User: The target is a PqqD family protein from Bacillota, and the site is a mostly helical surface. The binder is a nanobody.

Target sequence: MYDFTKPKQKTLPVKLKNGKVIVLLPPNGYVLEAISEMQSSDETEAVKNIYSVFQQLLNQNKNGFKISRNDVFSYDVEEIQDFIANEYMDFVLSIQKDPN

Starting nanobody: EVQLVESGGGLVQAGGSLRLSCAASIFTFSVYAMGWYRQAPGKQRVVVASIRDDGSTKYSNSVKGRFTISRDNAKNTVYLQMNSLKPEDTAVYYCAKVAELPYGDSTYYYPYWGQGTQVTVSS

Co-folded model of the target and the binder:
């Protein structure tokens, strides 16, 4: 018997450069749309969009923290790309392939 | 850090064959779709072949019947067997990992490319 009262919600804890630990939730539709728009953009617009994507995914957290644009501007484009492509996508795909 | 390292490119005469390999340093290789893209001089990067985590494949019409994509999840490796090569196949070939993200009625894609390997087909 499947029990809808006991959902397993996977999370991704992240330590930010300011030392704050946030616990990320899975992406919502807004994060997924932002990723899609970044992929369809030219390279100049893609660099600008990666900061927006990073900010949006960090704002999907269970702590209730609000991550500002200034909070993410301290990061290099390459480290954001590495995080999204690796740790974040592994997290997202693990939910889809193993929903328990 | 993710690295996709392509190998197996080179110079080959028309009608010949090459086998491209892509070694991936991905912790969860088996959950990603993988693909080969190519970019000819002065042209946009276009998809050549893709292989999903369930093993299903897709090919562009220009290579269908001549190219075969395969994957070995135990070795974190994807291959492209290229037969009956033509001068128009000359390009830089890129390995890609692709996150397929279904949401509602839509599927979103997040590709990540390697550095590429040159394939040159002489007439």
């Amino acid at each position: 018997m499947y029990d809808f009262t006991k959902p397993k919600q996977k999370t991704l804890p992240v330590k930010l450069k300011n030392g704050k630990v946030i616990v990320l939730l899975p992406p919502n539709g807004y994060v997924l749309e932002a990723i899609s728009e970044m992929q369809s953009s030219d390279e100049t617009e893609a660099v600008k969009n990666i900061y927006s994507v990073f900010q949006q995914l960090l704002n999907q957290n269970k702590n209730g923290f609000k991550i500002s644009r200034n909070d993410v501007f301290s990061y290099d484009v390459e480290e954001i790309q590495d995080f999204i492509a690796n740790e974040y996508m592994d997290f997202v795909l693990s939910i889809q392939k193993d929903p328990n | 850090e993710v690295q996709l390292v392509e190998s197996g490119g080179g110079l080959v005469q028309a009608g010949g064959s090459l086998r491209l390999s892509c070694a991936a340093s991905i912790f969860t290789f088996s959950v990603y779709a993988m693909g080969w893209y190519r970019q000819a001089p002065g042209k946009q990067r276009v998809v050549v072949a893709s292989i999903r985590d369930d093993g299903s494949t897709k090919y562009s019409n220009s290579v269908k019947g001549r190219f075969t994509i395969s994957r070995d999840n135990a070795k974190n490796t994807v291959y492209l067997q290229m037969n009956s090569l033509k001068p128009e196949d000359t390009a830089v070939y890129y390995c890609a990992k692709v996150a397929e993200l279904p949401y509602g009625d839509s599927t979103y894609y997040y590709p990540y490319w390697g550095q590429g390997t040159q394939v040159t087909v002489s007439s």

How do they meet?

Expert: The nanobody's CDR1 lies against target D90, L93 and K97, while CDR3 reaches from target A85 and M89 across to the helix carrying L32, I35 and S36. Numbering is sequential along each chain, without an antibody scheme. All structures and binding outcomes here are computed, and none is backed by experiment. Each design is compared with the parent sequence, the best one so far.

User: What does Y108H do in the binder's CDR3?

Expert: Y108H reduces predicted binding. The tyrosine rests on target L32 and S36, and the smaller, more polar histidine may cover that patch less well, though the design has no reliable pose to confirm it.

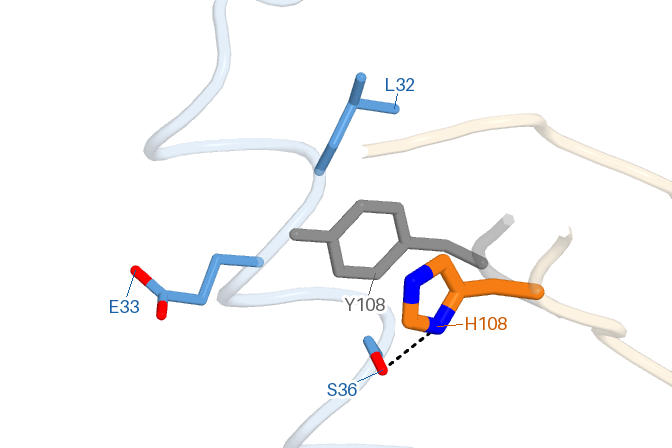
Y108H beside target L32, E33 and S36, with the old side chain gray, the new one orange and target residues blue. Here and below, any dashes link polar atoms that lie close in one sampled model; some don't hold up in repeat predictions, and the text doesn't count them.

User: What about Y32L+Y112V?

Expert: Y32L+Y112V is a far poorer predicted binder, with no dependable placement. In CDR1, binder Y32 packs against target M89 and L93 and hydrogen-bonds to D90, while Y112 in CDR3 touches target A85. Leucine cannot make those side-chain hydrogen bonds, a plausible cost, but this design doesn't separate the changes.

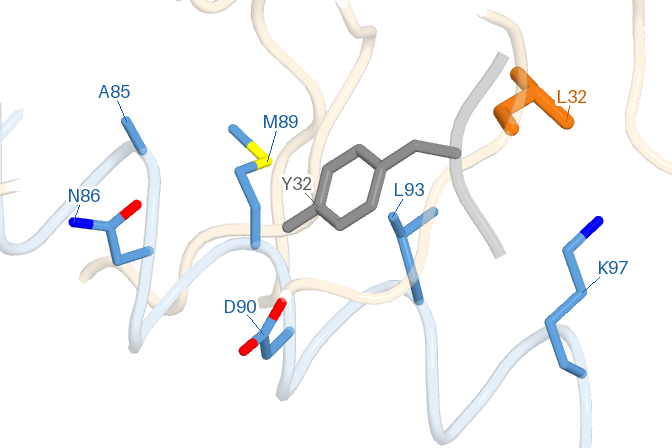
Y32L laid onto the parent's pose, near target M89, D90 and L93.

User: And A99G+Y110E, both in CDR3?

Expert: Predicted binding is greatly reduced with A99G+Y110E. Binder A99 touches target M89, and Y110 lies across target I35, M38, Q39, I84, A85 and M89. The new pose is uncertain, but glutamate probably suits that largely nonpolar patch badly, and glycine may loosen the loop.

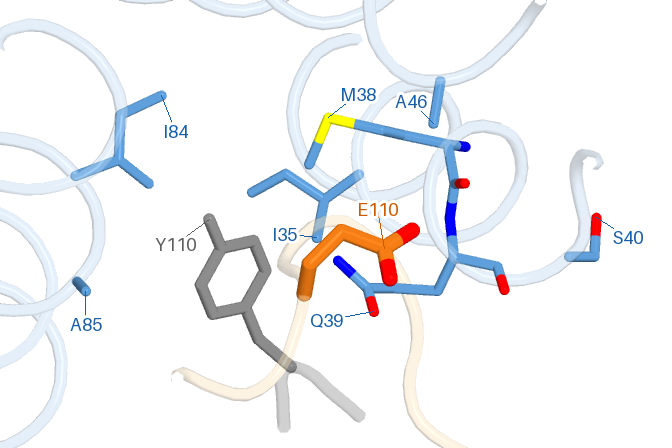
Y110E overlaid on the parent's pose, near target I35, M38, I84 and A85.

User: How does V31L in CDR1 fare?

Expert: V31L improves predicted binding and becomes the parent sequence. Leucine keeps valine's contacts with target L93 and K97 and also reaches D90. Its extra length seems to outweigh a contact lost between binder Y108 and target L32.

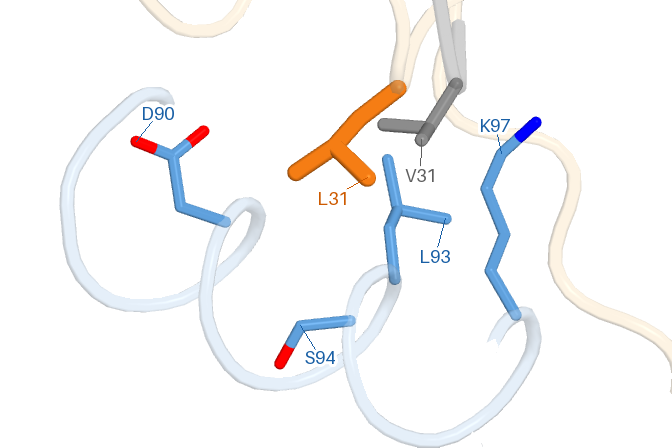
V31L beside target D90, L93, S94 and K97.

User: What happens with T28F+L31E?

Expert: T28F+L31E is a much poorer predicted binder and cannot be placed reliably. Phenylalanine lacks the hydroxyl that binder T28, in CDR1, offers target D90. Glutamate would also put a negative charge near that aspartate, where leucine packs. Either change could be responsible.

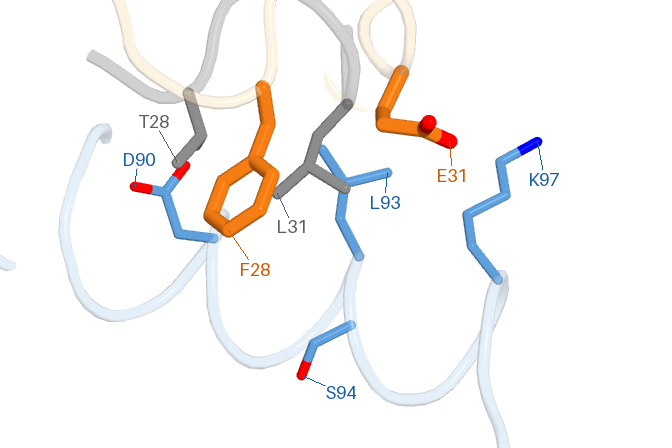
T28F and L31E with target D90, L93, S94 and K97.

User: And L101I+Y112V in CDR3?

Expert: L101I+Y112V is a better predicted binder, and both changes join V31L in the parent sequence. Where L101 touches target M89, isoleucine also reaches L32 and V92, while V112 keeps little of the tyrosine's contact with target A85. Elsewhere, binder Y108 regains target L32, binder I26 replaces V2 against target N86, and binder T28 trades packing for a backbone hydrogen bond to target D90.

Isoleucine's branching may fit the nonpolar surface better, though neither change appears alone. Since Y112V is tolerated here, Y32L looks the likelier cause of the earlier loss.

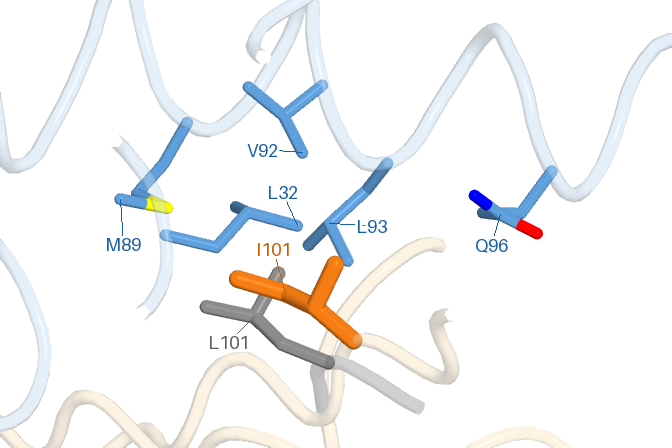
L101I among target L32, M89 and V92.

User: What does E100F do?

Expert: E100F sharply reduces predicted binding and leaves no trustworthy pose. Binder E100, in CDR3, only grazes target L93, so the contacts don't explain this result.

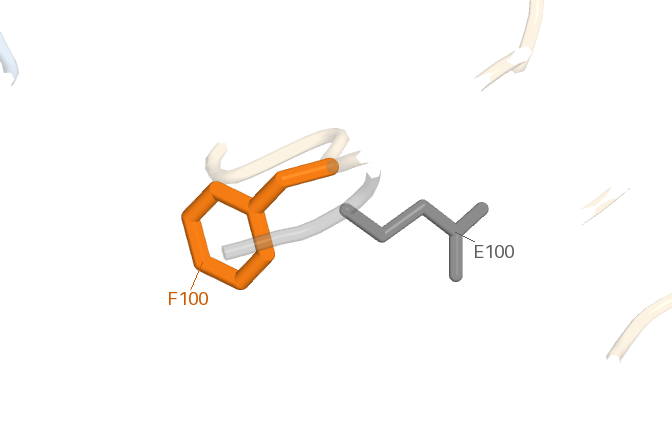
E100F laid onto the parent's pose, with no target residue near enough to draw.

User: What about Y108E?

Expert: Y108E makes a far poorer predicted binder, without a settled pose. In the parent sequence, the tyrosine covers target L32, E33 and S36. Histidine and glutamate both fall short, suggesting that the large ring matters, and glutamate may also be repelled by target E33.

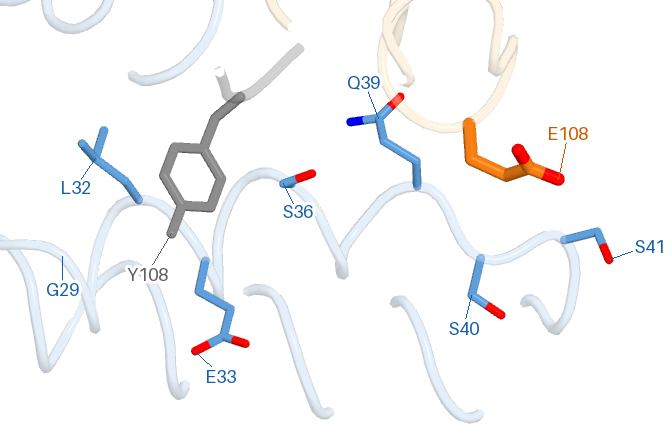
Y108E overlaid on the parent's pose, near target L32, E33 and S36.

User: How does L31F+Y103M compare?

Expert: Predicted binding is essentially unchanged with L31F+Y103M, so the parent sequence stays. Phenylalanine adds target S94 to leucine's contacts. In CDR3, methionine keeps target L32 and gains S36, but gives up the tyrosine's packing against N28 and G29 and its hydrogen bond to the G29 backbone. Binder I101 also loses target L32 and V92, and binder Y108 swaps target L32 for I35. Gains and losses may cancel.

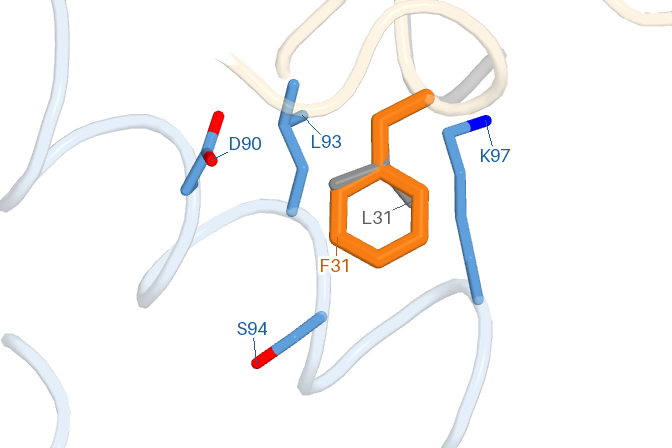
L31F beside target D90, L93, S94 and K97.

User: And Y110D?

Expert: With Y110D, predicted binding is greatly reduced, and no convincing pose emerges. The parent's tyrosine spans target I35, Q39, I84, A85 and M89. This design isolates the position, and a short, charged side chain probably cannot replace a broad ring on such a hydrophobic surface.

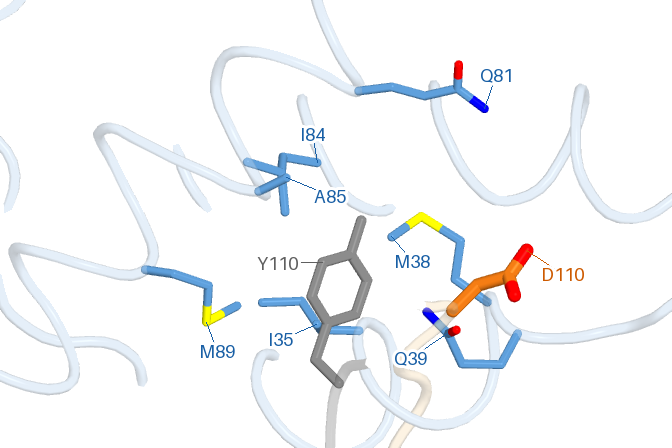
Y110D laid onto the parent's pose, near target I35, I84, A85 and M89.

User: What comes of L31N+A99Y?

Expert: L31N+A99Y is a much poorer predicted binder whose placement is unclear. Binder A99 sits against target M89 and L93, where tyrosine may not fit. Asparagine, meanwhile, offers less nonpolar surface than leucine to target L93 and K97. Both could contribute.

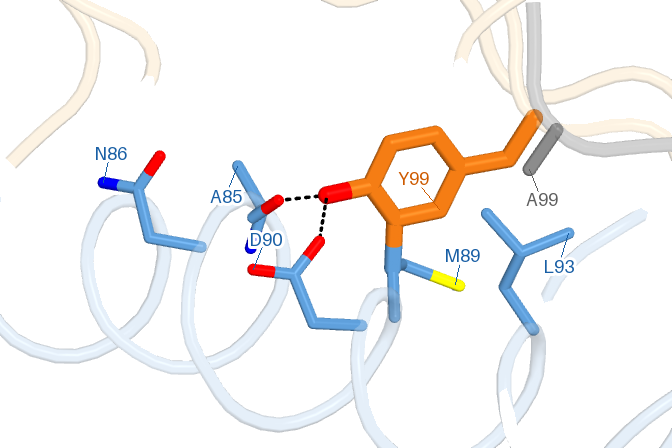
A99Y with target A85, M89 and L93.

User: What about F27L+Y32V in CDR1?

Expert: F27L+Y32V reduces predicted binding severely and yields no reliable pose. Binder F27 only brushes target N86 and D90, whereas Y32 hydrogen-bonds to target D90 and lies against M89 and L93. Losing the tyrosine is the likelier cause, consistent with Y32L+Y112V, although F27 could help shape the loop.

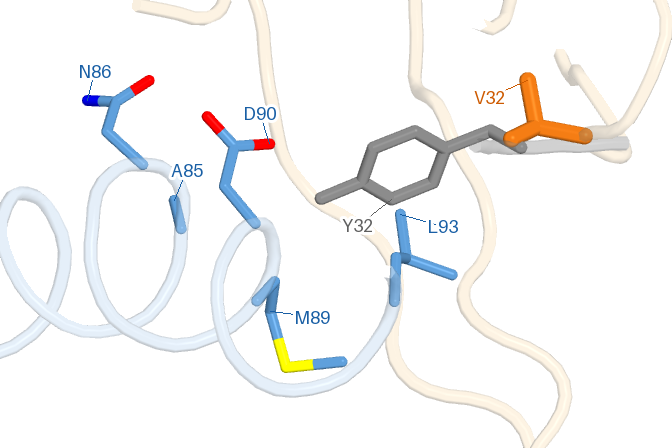
Y32V near target M89, D90 and L93.

User: And L31D alone?

Expert: L31D is a poorer predicted binder. Aspartate still touches target L93 and K97 but loses D90. Repulsion from D90 and a smaller nonpolar surface may outweigh any attraction to target K97.

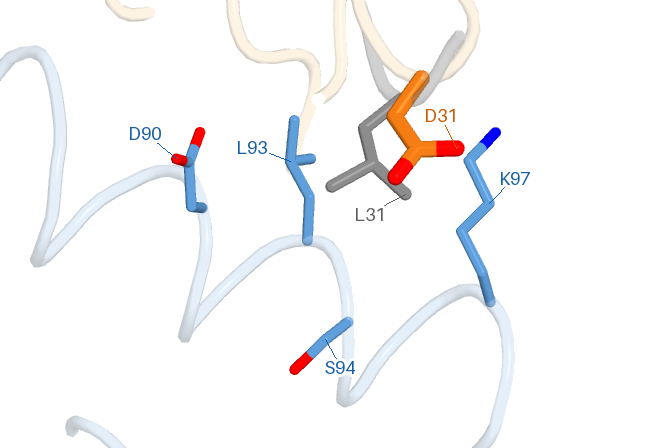
L31D beside target D90, L93 and K97.

User: How does L31M+Y110D do?

Expert: Predicted binding is heavily reduced for L31M+Y110D, and its pose is uncertain. Y110D, which removes the ring from target I35, I84 and M89, causes a large drop by itself, so this says little about methionine at binder position 31.

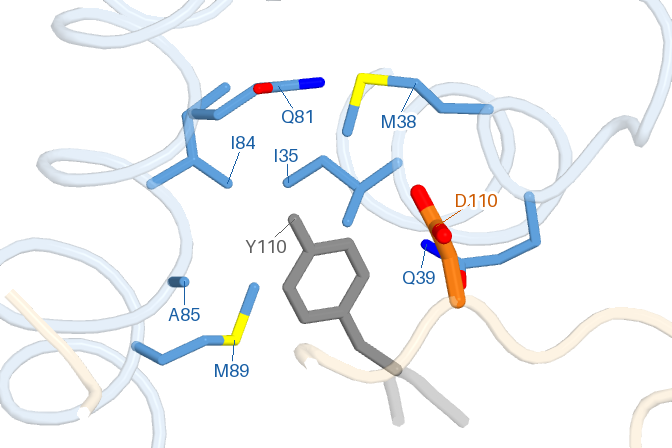
Y110D overlaid on the parent's pose, beside target I35, Q39, I84 and M89.

User: What does A99M do?

Expert: A99M reduces predicted binding. Alanine touches target M89 and L93, while methionine meets Y88, M89 and V92 in a shifted pose. New contacts form, including a hydrogen bond from binder Y32 to the target M89 backbone. However, binder I26 leaves target N86, and target D90 loses both its packing with binder L31 and its bond to the binder T28 backbone. Extra bulk appears to displace CDR1, which would also fit the design containing A99Y.

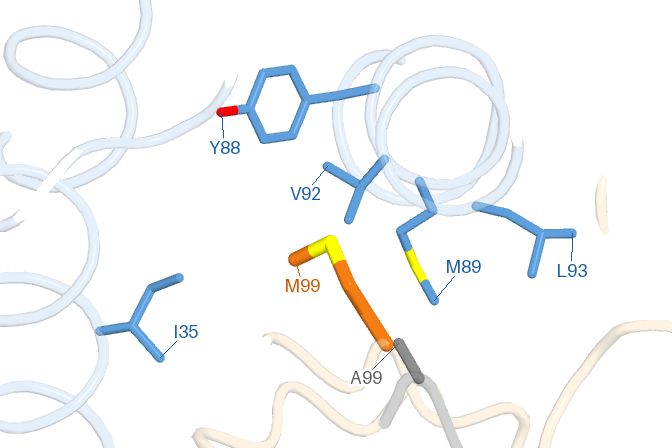
A99M among target Y88, M89, V92 and L93.

User: And P102Y in CDR3?

Expert: P102Y improves predicted binding and is carried forward. Like proline, tyrosine rests against target Q96, but the binder backbone now hydrogen-bonds to Q96 at both Y102 and E100. Proline restricts the backbone and lacks an amide hydrogen, so the gain may owe as much to removing it as to adding an aromatic ring.

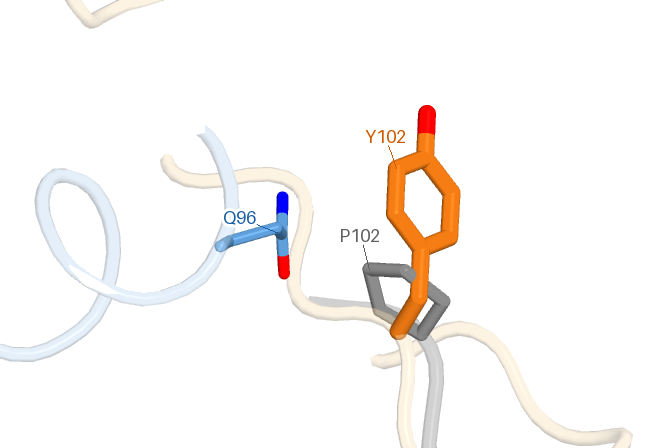
P102Y beside target Q96.

User: Which design is best overall?

Expert: V31L+L101I+P102Y+Y112V is a far better predicted binder than the start, with a moderately confident modelled interface.

Final sequence: EVQLVESGGGLVQAGGSLRLSCAASIFTFSLYAMGWYRQAPGKQRVVVASIRDDGSTKYSNSVKGRFTISRDNAKNTVYLQMNSLKPEDTAVYYCAKVAEIYYGDSTYYYPVWGQGTQVTVSS

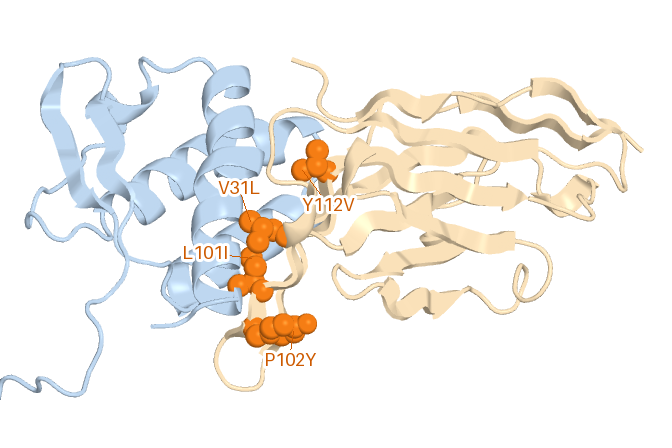
The final complex, with the target pale blue, the binder pale orange and side chains that differ from the start as orange spheres.

User: What does this target want from a binder?

Expert: The predictions favor hydrophobic coverage of its helices, edged with hydrogen bonds. In CDR3, that means tyrosine at 110 over target I35, I84, A85 and M89, and tyrosine at 108 over target L32, E33 and S36. They also favor a small alanine at 99, tyrosine at 102 with the backbone bonding to target Q96, and probably isoleucine at 101.

In CDR1, they favor leucine at 31 against target L93 and K97. Binder T28 and Y32 seem worth keeping for their hydrogen bonds to target D90, while Y103 and Y112 look more replaceable, though all of these inferences rest on paired changes.

The predictions argue against acidic side chains at binder positions 31, 108 and 110, histidine at 108, bulk at 99 and phenylalanine at 100.